The surface this binder covered on its target, a macro domain-containing protein, consisted of an exposed strand edge, a neighbouring helix with both hydrophobic and charged side chains, and part of another helix beyond the strand. Every structure described here, and every gain, loss or tie in binding, was a computational estimate rather than a measurement.

Target sequence: MIKYRKGDLLAAFKNKELHAIAHQANCFNTMGSGIAKQIREQFPEAYEADLATEKGDRAKLGSLTFTMNEYGSIYNLYGQYNYGREEGRIYTQLDALGQALYTMSLFLEAEADARAIPTSELCVGLPKIGCGLAGEDWSNVEPLIEETLGQFQVYVYEL

Starting minibinder, 65 residues: MEELKEKAKELVKEFMELWDKFFKNEISVEEAVKKMNEASDKYGGPHFKASFVNIEELEKIRKKQ

The predicted pose of the binder on its target:
């Protein structure tokens, strides 16, 4: 069951309240706005993972990159190809986001196993992925999160 | 699907083991970077890529310990 928290996702991660965090990335290696920019600034190793992929490669849609640090794991989910601020435009591609989330779930299962804890005790922190500038409605994304990550303890953070 | 699951399992196990050795000062910064990049290259594919670890970032983390 998704739990909603008001607060700073990255602060919670640094406080070791979460085992993993994720955000949606575009395929152009920018991580230039919103939560992606904050992740790039505070966790440069997550941006290095993104930079290891080809800028503008459409084949990245539906995939992920990730890294680990002293706090846990960080996932860049390629749920959108391009980026922008066009009003009314939806940049999020729900099929791609769902594929990336599913792949992430396999890694989270492996993380829980490696930590010798049940998947229900693996704490995953998320923003409202795919929303905001990327344009999707949370009512369309939330079911994807339940379907792919529902076995974990998921916290969705909003300020 | 089963191949992806096995790749994820092996990569996560290797990464967590390497990070544990790194935080315990049981592995040099250079060796940690080498092994993490090798694991990333070995298991990466069309569904995911793991982090390339930067020597500079690992040195900063080590100095904080």
């Amino acid at each position: 069951m998704i739990k909603y928290r008001k607060g700073d996702l990255l602060a919670a991660f640094k406080n070791k309240e979460l085992h993993a965090i994720a955000h949606q990335a575009n395929c152009f290696n920018t991580m230039g706005s919103g939560i992606a920019k904050q992740i790039r600034e505070q966790f440069p190793e997550a941006y290095e993972a993104d930079l290891a992929t080809e800028k503008g490669d459409r084949a990245k849609l539906g995939s992920l990159t990730f890294t680990m640090n002293e706090y846990g794991s960080i996932y860049n989910l390629y749920g959108q190809y391009n980026y922008g601020r066009e009003e009314g435009r939806i940049y999020t591609q729900l099929d791609a986001l769902g594929q990336a989330l599913y792949t992430m779930s396999l890694f989270l299962e492996a993380e829980a196993d490696a930590r010798a804890i049940p998947t229900s005790e693996l704490c995953v922190g998320l923003p409202k992925i795919g929303c905001g500038l990327a344009g999707e409605d949370w009512s369309n994304v939330e079911p994807l999160i339940e379907e792919t990550l529902g076995q974990f303890q998921v916290y969705v953070y909003e300020l | 699907m089963e191949e992806l699951k096995e790749k994820a399992k092996e990569l996560v196990k290797e990464f967590m083991e390497l990070w544990d050795k790194f935080f315990k000062n049981e592995i040099s910064v250079e060796e940690a970077v080498k092994k993490m990049n090798e694991a990333s290259d070995k298991y990466g594919g069309p569904h995911f890529k793991a982090s390339f670890v930067n020597i500079e970032e690992l040195e900063k983390i080590r100095k904080k310990q």

The binder's first helix lay across the target's Leu106, Phe107 and Met68, while binder residues 47 to 51 formed backbone hydrogen bonds with the target strand at Leu64 and Phe66. Each variant was made from, and compared with, the best design so far, which I'll call the parent sequence.

Scoring K49E suggested essentially unchanged binding to the target. Lys49, on the binder's strand, had paired through its backbone with target Leu64 and Phe66. Glu49 kept the Leu64 bond, lost the other, and rested against target Thr53 and Thr65, possibly an even trade. The parent sequence kept its lysine.

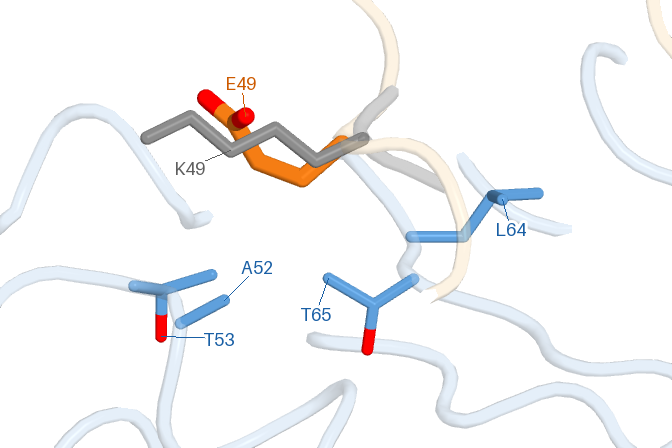
K49E beside target Ala52, Thr53, Leu64 and Thr65, with the old side chain gray, the new one orange and target residues blue. Each close-up shows one of several predicted models, with close polar atoms joined by dashes; some don't hold up in repeat predictions, and the text doesn't count them.

Against the parent sequence, F23H likely tied on predicted binding. Phe23, on the binder's first helix, had leaned on target Glu70, whereas histidine found no lasting partner. That contact apparently contributed little, and the change was not kept.

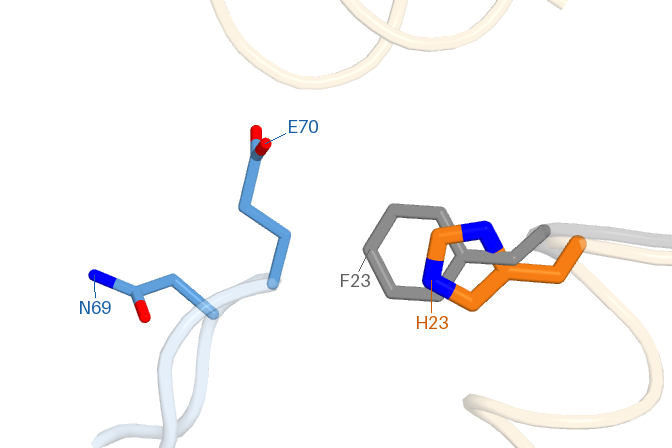
F23H with target Asn69 and Glu70.

The sequence containing F48G and S51D was predicted to bind more loosely. On the binder's strand, Phe48 had sat against target Leu64, Thr103 and Phe107, and in the following loop Ser51 had touched target Ala49 and paired with Phe66. The variant could not be placed reliably on the target, so its contacts offered no explanation, and both changes were dropped.

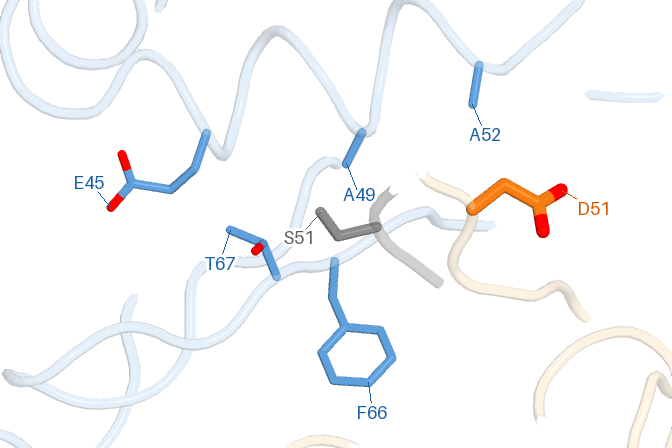
S51D with target Glu45, Ala49, Ala52, Phe66 and Thr67.

With F48H, the modelled binder held the target about as firmly. Histidine still met target Leu64 and Phe107, though not Thr103, which suggested that a more polar ring could serve here. Elsewhere, binder Lys5 lost its salt bridge to target Glu109 and binder Phe15 left target Met68, without an evident net cost. Phe48 stayed.

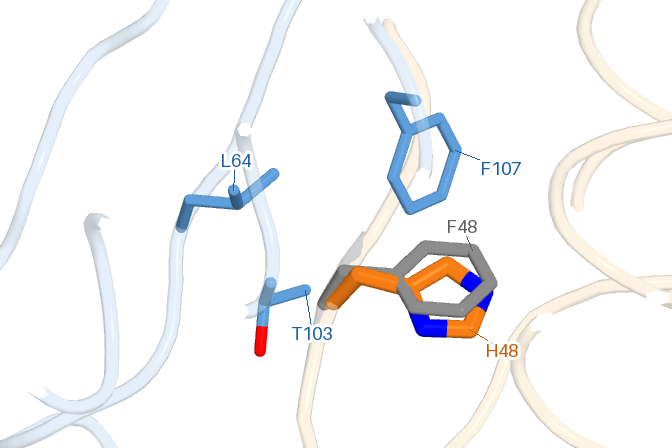
F48H with target Leu64, Thr103 and Phe107.

In the variant with K5R and M16Y, both on the first helix, the computed bond with the target was stronger than in the parent sequence. Arg5 did what lysine had done, touching target Leu106 and forming a salt bridge with Glu109. Tyr16 kept methionine's contacts with target Met68, Ala114 and Arg115 and added hydrogen bonds to Glu111 and Arg115. Binder Lys64 also gained a salt bridge to target Glu70. A ring tipped with a hydroxyl plausibly suited this partly greasy, partly charged patch, but the pair could not apportion credit. Both changes were carried forward.

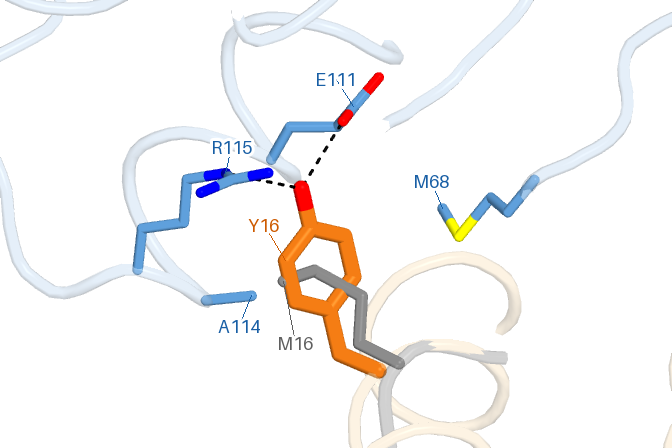
M16Y with target Met68, Glu111, Ala114 and Arg115.

Taken alone, R5F was expected to bind far less tightly than the new parent sequence. Phenylalanine touched target Leu106 and Glu109 but could not replace arginine's salt bridge. Since the F48H variant had lost that bridge harmlessly, the penalty may also have come from putting a bulky nonpolar ring beside a carboxylate. Arg5 remained.

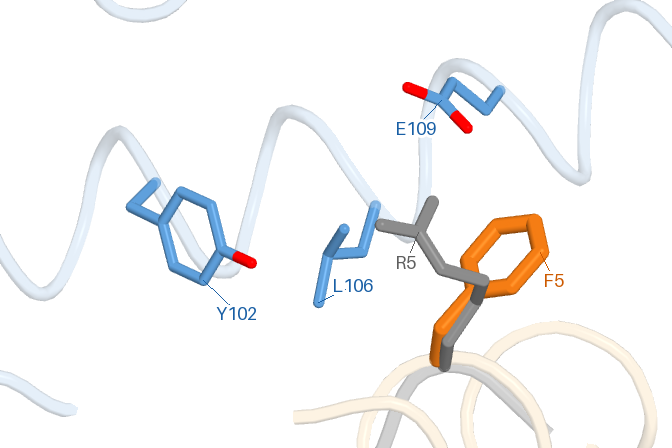
R5F with target Tyr102, Leu106 and Glu109.

Scoring K49A pointed to about the same binding. Alanine gave up lysine's hydrogen bond to the backbone of target Ala52 but preserved the strand pairing with Leu64 and Phe66. Together with K49E, this implied that the side chain here mattered little. The change was not adopted.

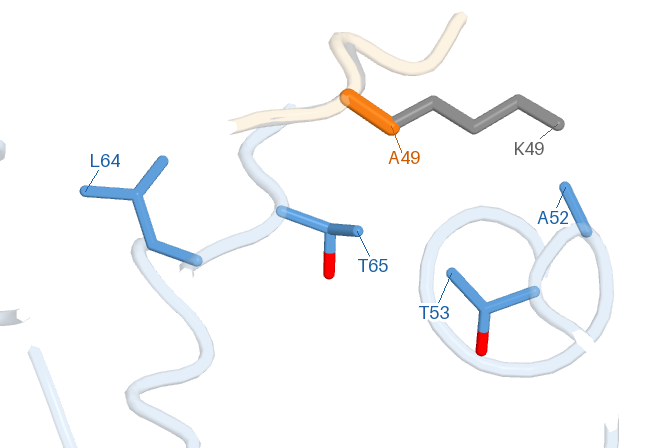
K49A with target Ala52, Thr53, Leu64 and Thr65.

Against the parent sequence, F48L with K64W likely lost on predicted binding. Leu48 reached only target Phe107, and binder His47 and Lys49 both lost their backbone bonds to target Leu64. On the binder's third helix, Trp64 merely grazed target Glu70 and Tyr71, where lysine had made a salt bridge to Glu70. Either the frayed strand or the missing charge could have been responsible, and neither change was kept.

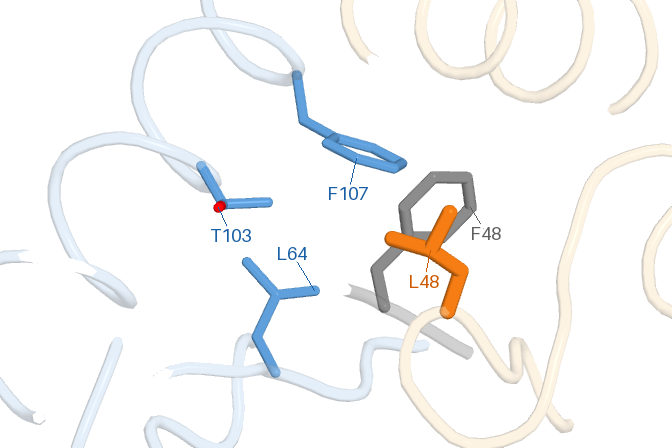
F48L with target Leu64, Thr103 and Phe107.

The sequence containing A8I was predicted to bind more tightly. This first-helix position faced target Leu106 and Phe107 before and after, so the larger hydrophobic side chain probably filled the space against them more completely. Binder Ser51 also gained a backbone hydrogen bond to target Thr67. Ile8 joined the parent sequence.

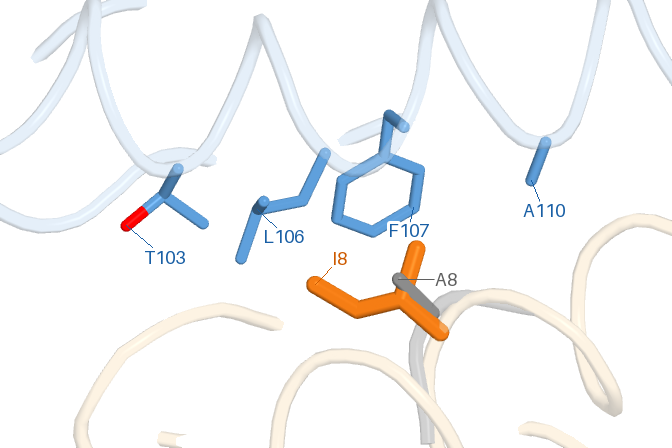
A8I with target Thr103, Leu106, Phe107 and Ala110.

With S51D, the binder was computed to hold the target less firmly. Aspartate retained the contacts with target Ala49 and Thr67 and reached Ala52, but lost serine's backbone pairing with Phe66. A carboxylate may have been uncomfortable so near the target's acidic Glu45 and Glu48. Serine stayed.

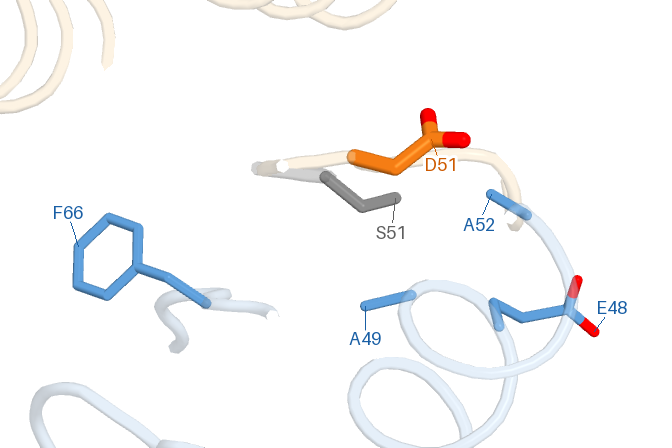
S51D with target Glu48, Ala49, Ala52 and Phe66.

In the S51E variant, the predicted bond with the target was weaker than in the parent sequence. Glutamate likewise touched target Ala49 and Ala52, yet kept the backbone bonds to both Phe66 and Thr67. Lost pairing therefore could not explain both acidic variants, and negative charge or added bulk seemed the likelier shared cause. This change was dropped too.

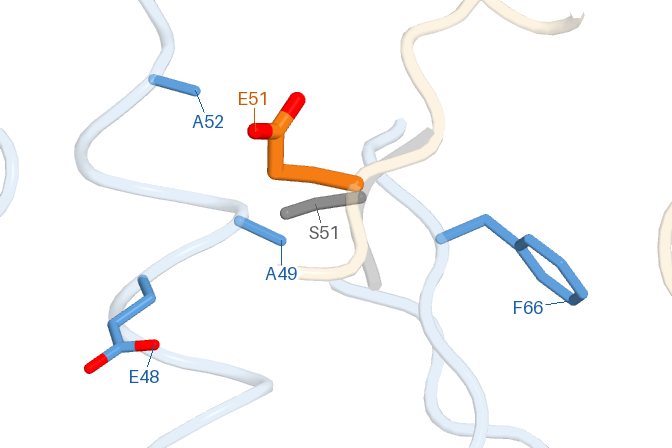
S51E with target Glu48, Ala49, Ala52 and Phe66.

Taken together, I8A and Y16F gave a variant expected to bind less tightly than the parent sequence. Ala8 still touched target Leu106 and Phe107, while Phe16 kept tyrosine's packing but lacked its hydrogen bonds to target Glu111 and Arg115. Because I8A reversed an earlier gain, the value of the hydroxyl itself remained unsettled. Ile8 and Tyr16 were retained.

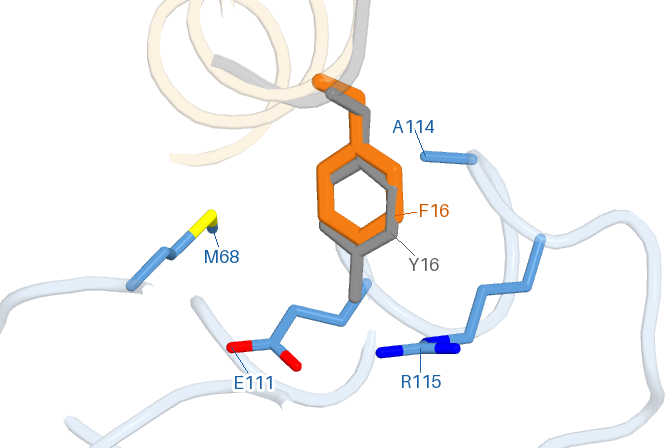
Y16F with target Met68, Glu111, Ala114 and Arg115.

Scoring Y16L suggested much poorer binding. Leucine contacted only target Met68, giving up all the packing and hydrogen bonding that tyrosine had made along the target helix at Glu111, Ala114 and Arg115. It appeared too short to span the patch and had no polar group to offer, so tyrosine stayed.

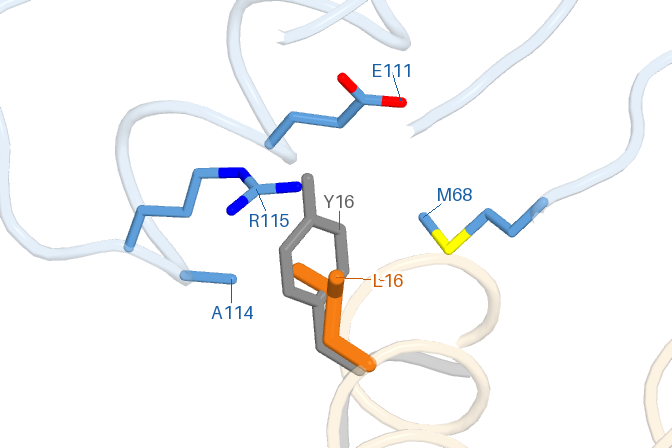
Y16L with target Met68, Glu111, Ala114 and Arg115.

Against the parent sequence, H47Y likely lost on modelled binding. His47, in the loop leading into the binder's strand, had made a backbone hydrogen bond with target Leu64. Tyrosine lost it and only brushed target Gly62, Ser63, Leu64 and Thr103. The larger ring may have pushed the loop out of position, and it was not kept.

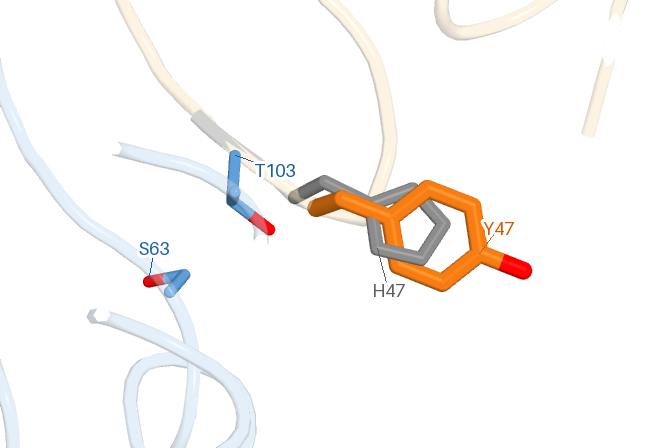
H47Y with target Ser63 and Thr103.

The sequence containing R5K and S51D was predicted to bind more loosely. Lys5 preserved arginine's contact with target Leu106 and its salt bridge to Glu109. Asp51 left target Ala49, but this time kept the Phe66 pairing and hydrogen bonded to Thr67. S51D had already been unfavourable alone, so it could have accounted for the loss without any cost from lysine. Both were discarded.

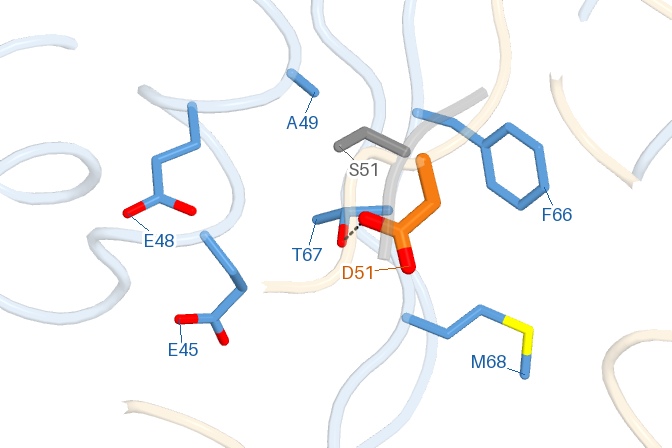
S51D with target Glu45, Glu48, Ala49, Phe66 and Thr67.

With F15K, the modelled binder held the target far more firmly. Phe15, on the first helix, had touched target Phe66 and Met68, whereas lysine touched only Met68. Binder Ser51 meanwhile exchanged its backbone bond to target Thr67 for an additional hydrogen bond to the backbone of Phe66. A flexible side chain may have let the strand region settle better, though the contacts did not really explain so large a gain. Lys15 entered the parent sequence.

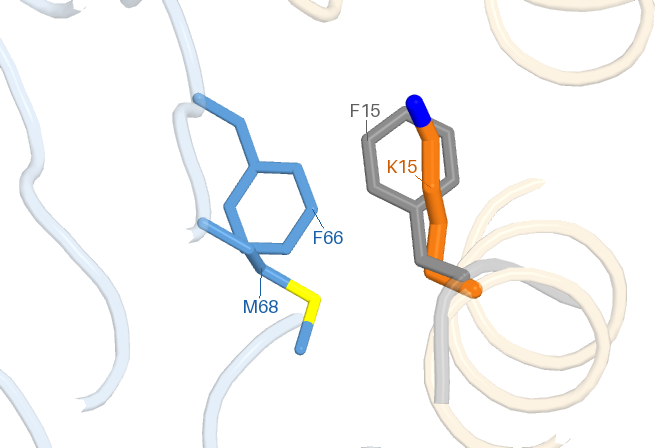
F15K with target Phe66 and Met68.

In the K15Y variant, the computed bond with the target was far weaker than in the parent sequence. Tyrosine lay against target Phe66 instead of Met68, binder Ser51 lost its extra hydrogen bond, and binder Glu57 came close to the like-charged target Glu48. Both aromatic residues at position 15 had thus touched target Phe66 and fared much worse than lysine, consistent with a ring hindering the fit there. Lys15 stayed.

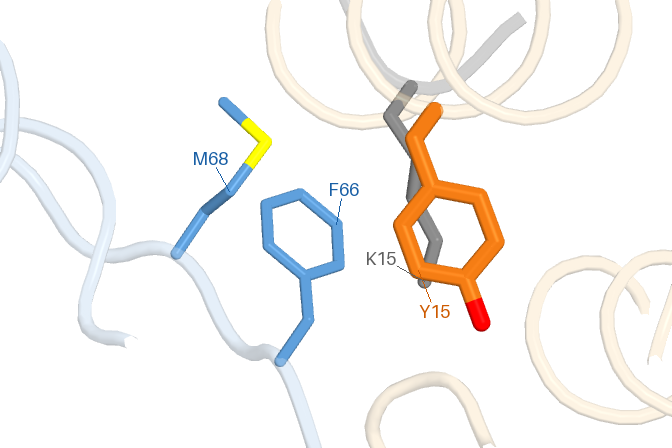
K15Y with target Phe66 and Met68.

The best design overall carried K5R, A8I, F15K and M16Y. It was predicted to bind far better than the starting sequence, with a confidently modelled interface.

Final sequence: MEELREKIKELVKEKYELWDKFFKNEISVEEAVKKMNEASDKYGGPHFKASFVNIEELEKIRKKQ

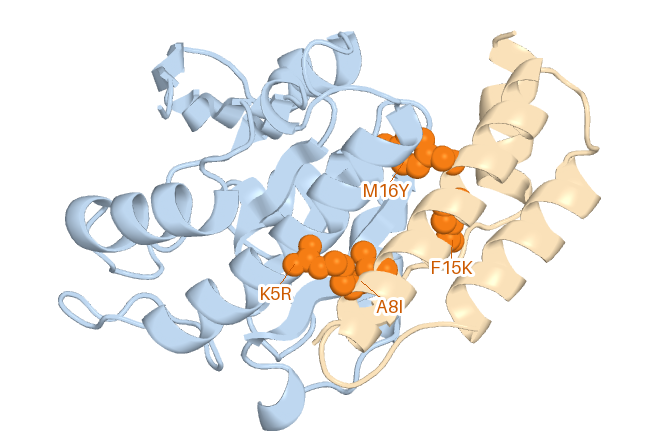
The whole final complex, with the target pale blue, the binder pale orange and the side chains that differ from the start as orange spheres.

For this target, the predictions favoured a binder helix covering the hydrophobic patch alongside a short strand paired with the exposed edge. On the helix, they preferred isoleucine over alanine at position 8, against target Leu106 and Phe107, and tyrosine at 16, reaching from target Met68 to Glu111 and Arg115. They also favoured a positive side chain at 5, near target Glu109, and lysine at 15, beside target Met68. Aromatic rings at 5 or 15 and leucine at 16 were the costliest choices.

Along the strand, the predictions favoured keeping binder positions 47, 49 and 51 bonded through their backbones to target Leu64 and Phe66. That went with histidine rather than tyrosine at 47, a phenylalanine or histidine ring at 48, and a small, neutral serine at 51, where acidic residues were best avoided. Glycine and leucine at 48 lost ground, though only in combination with other changes. Binder positions 23 and 49 tolerated the substitutions tried and looked the freest to vary.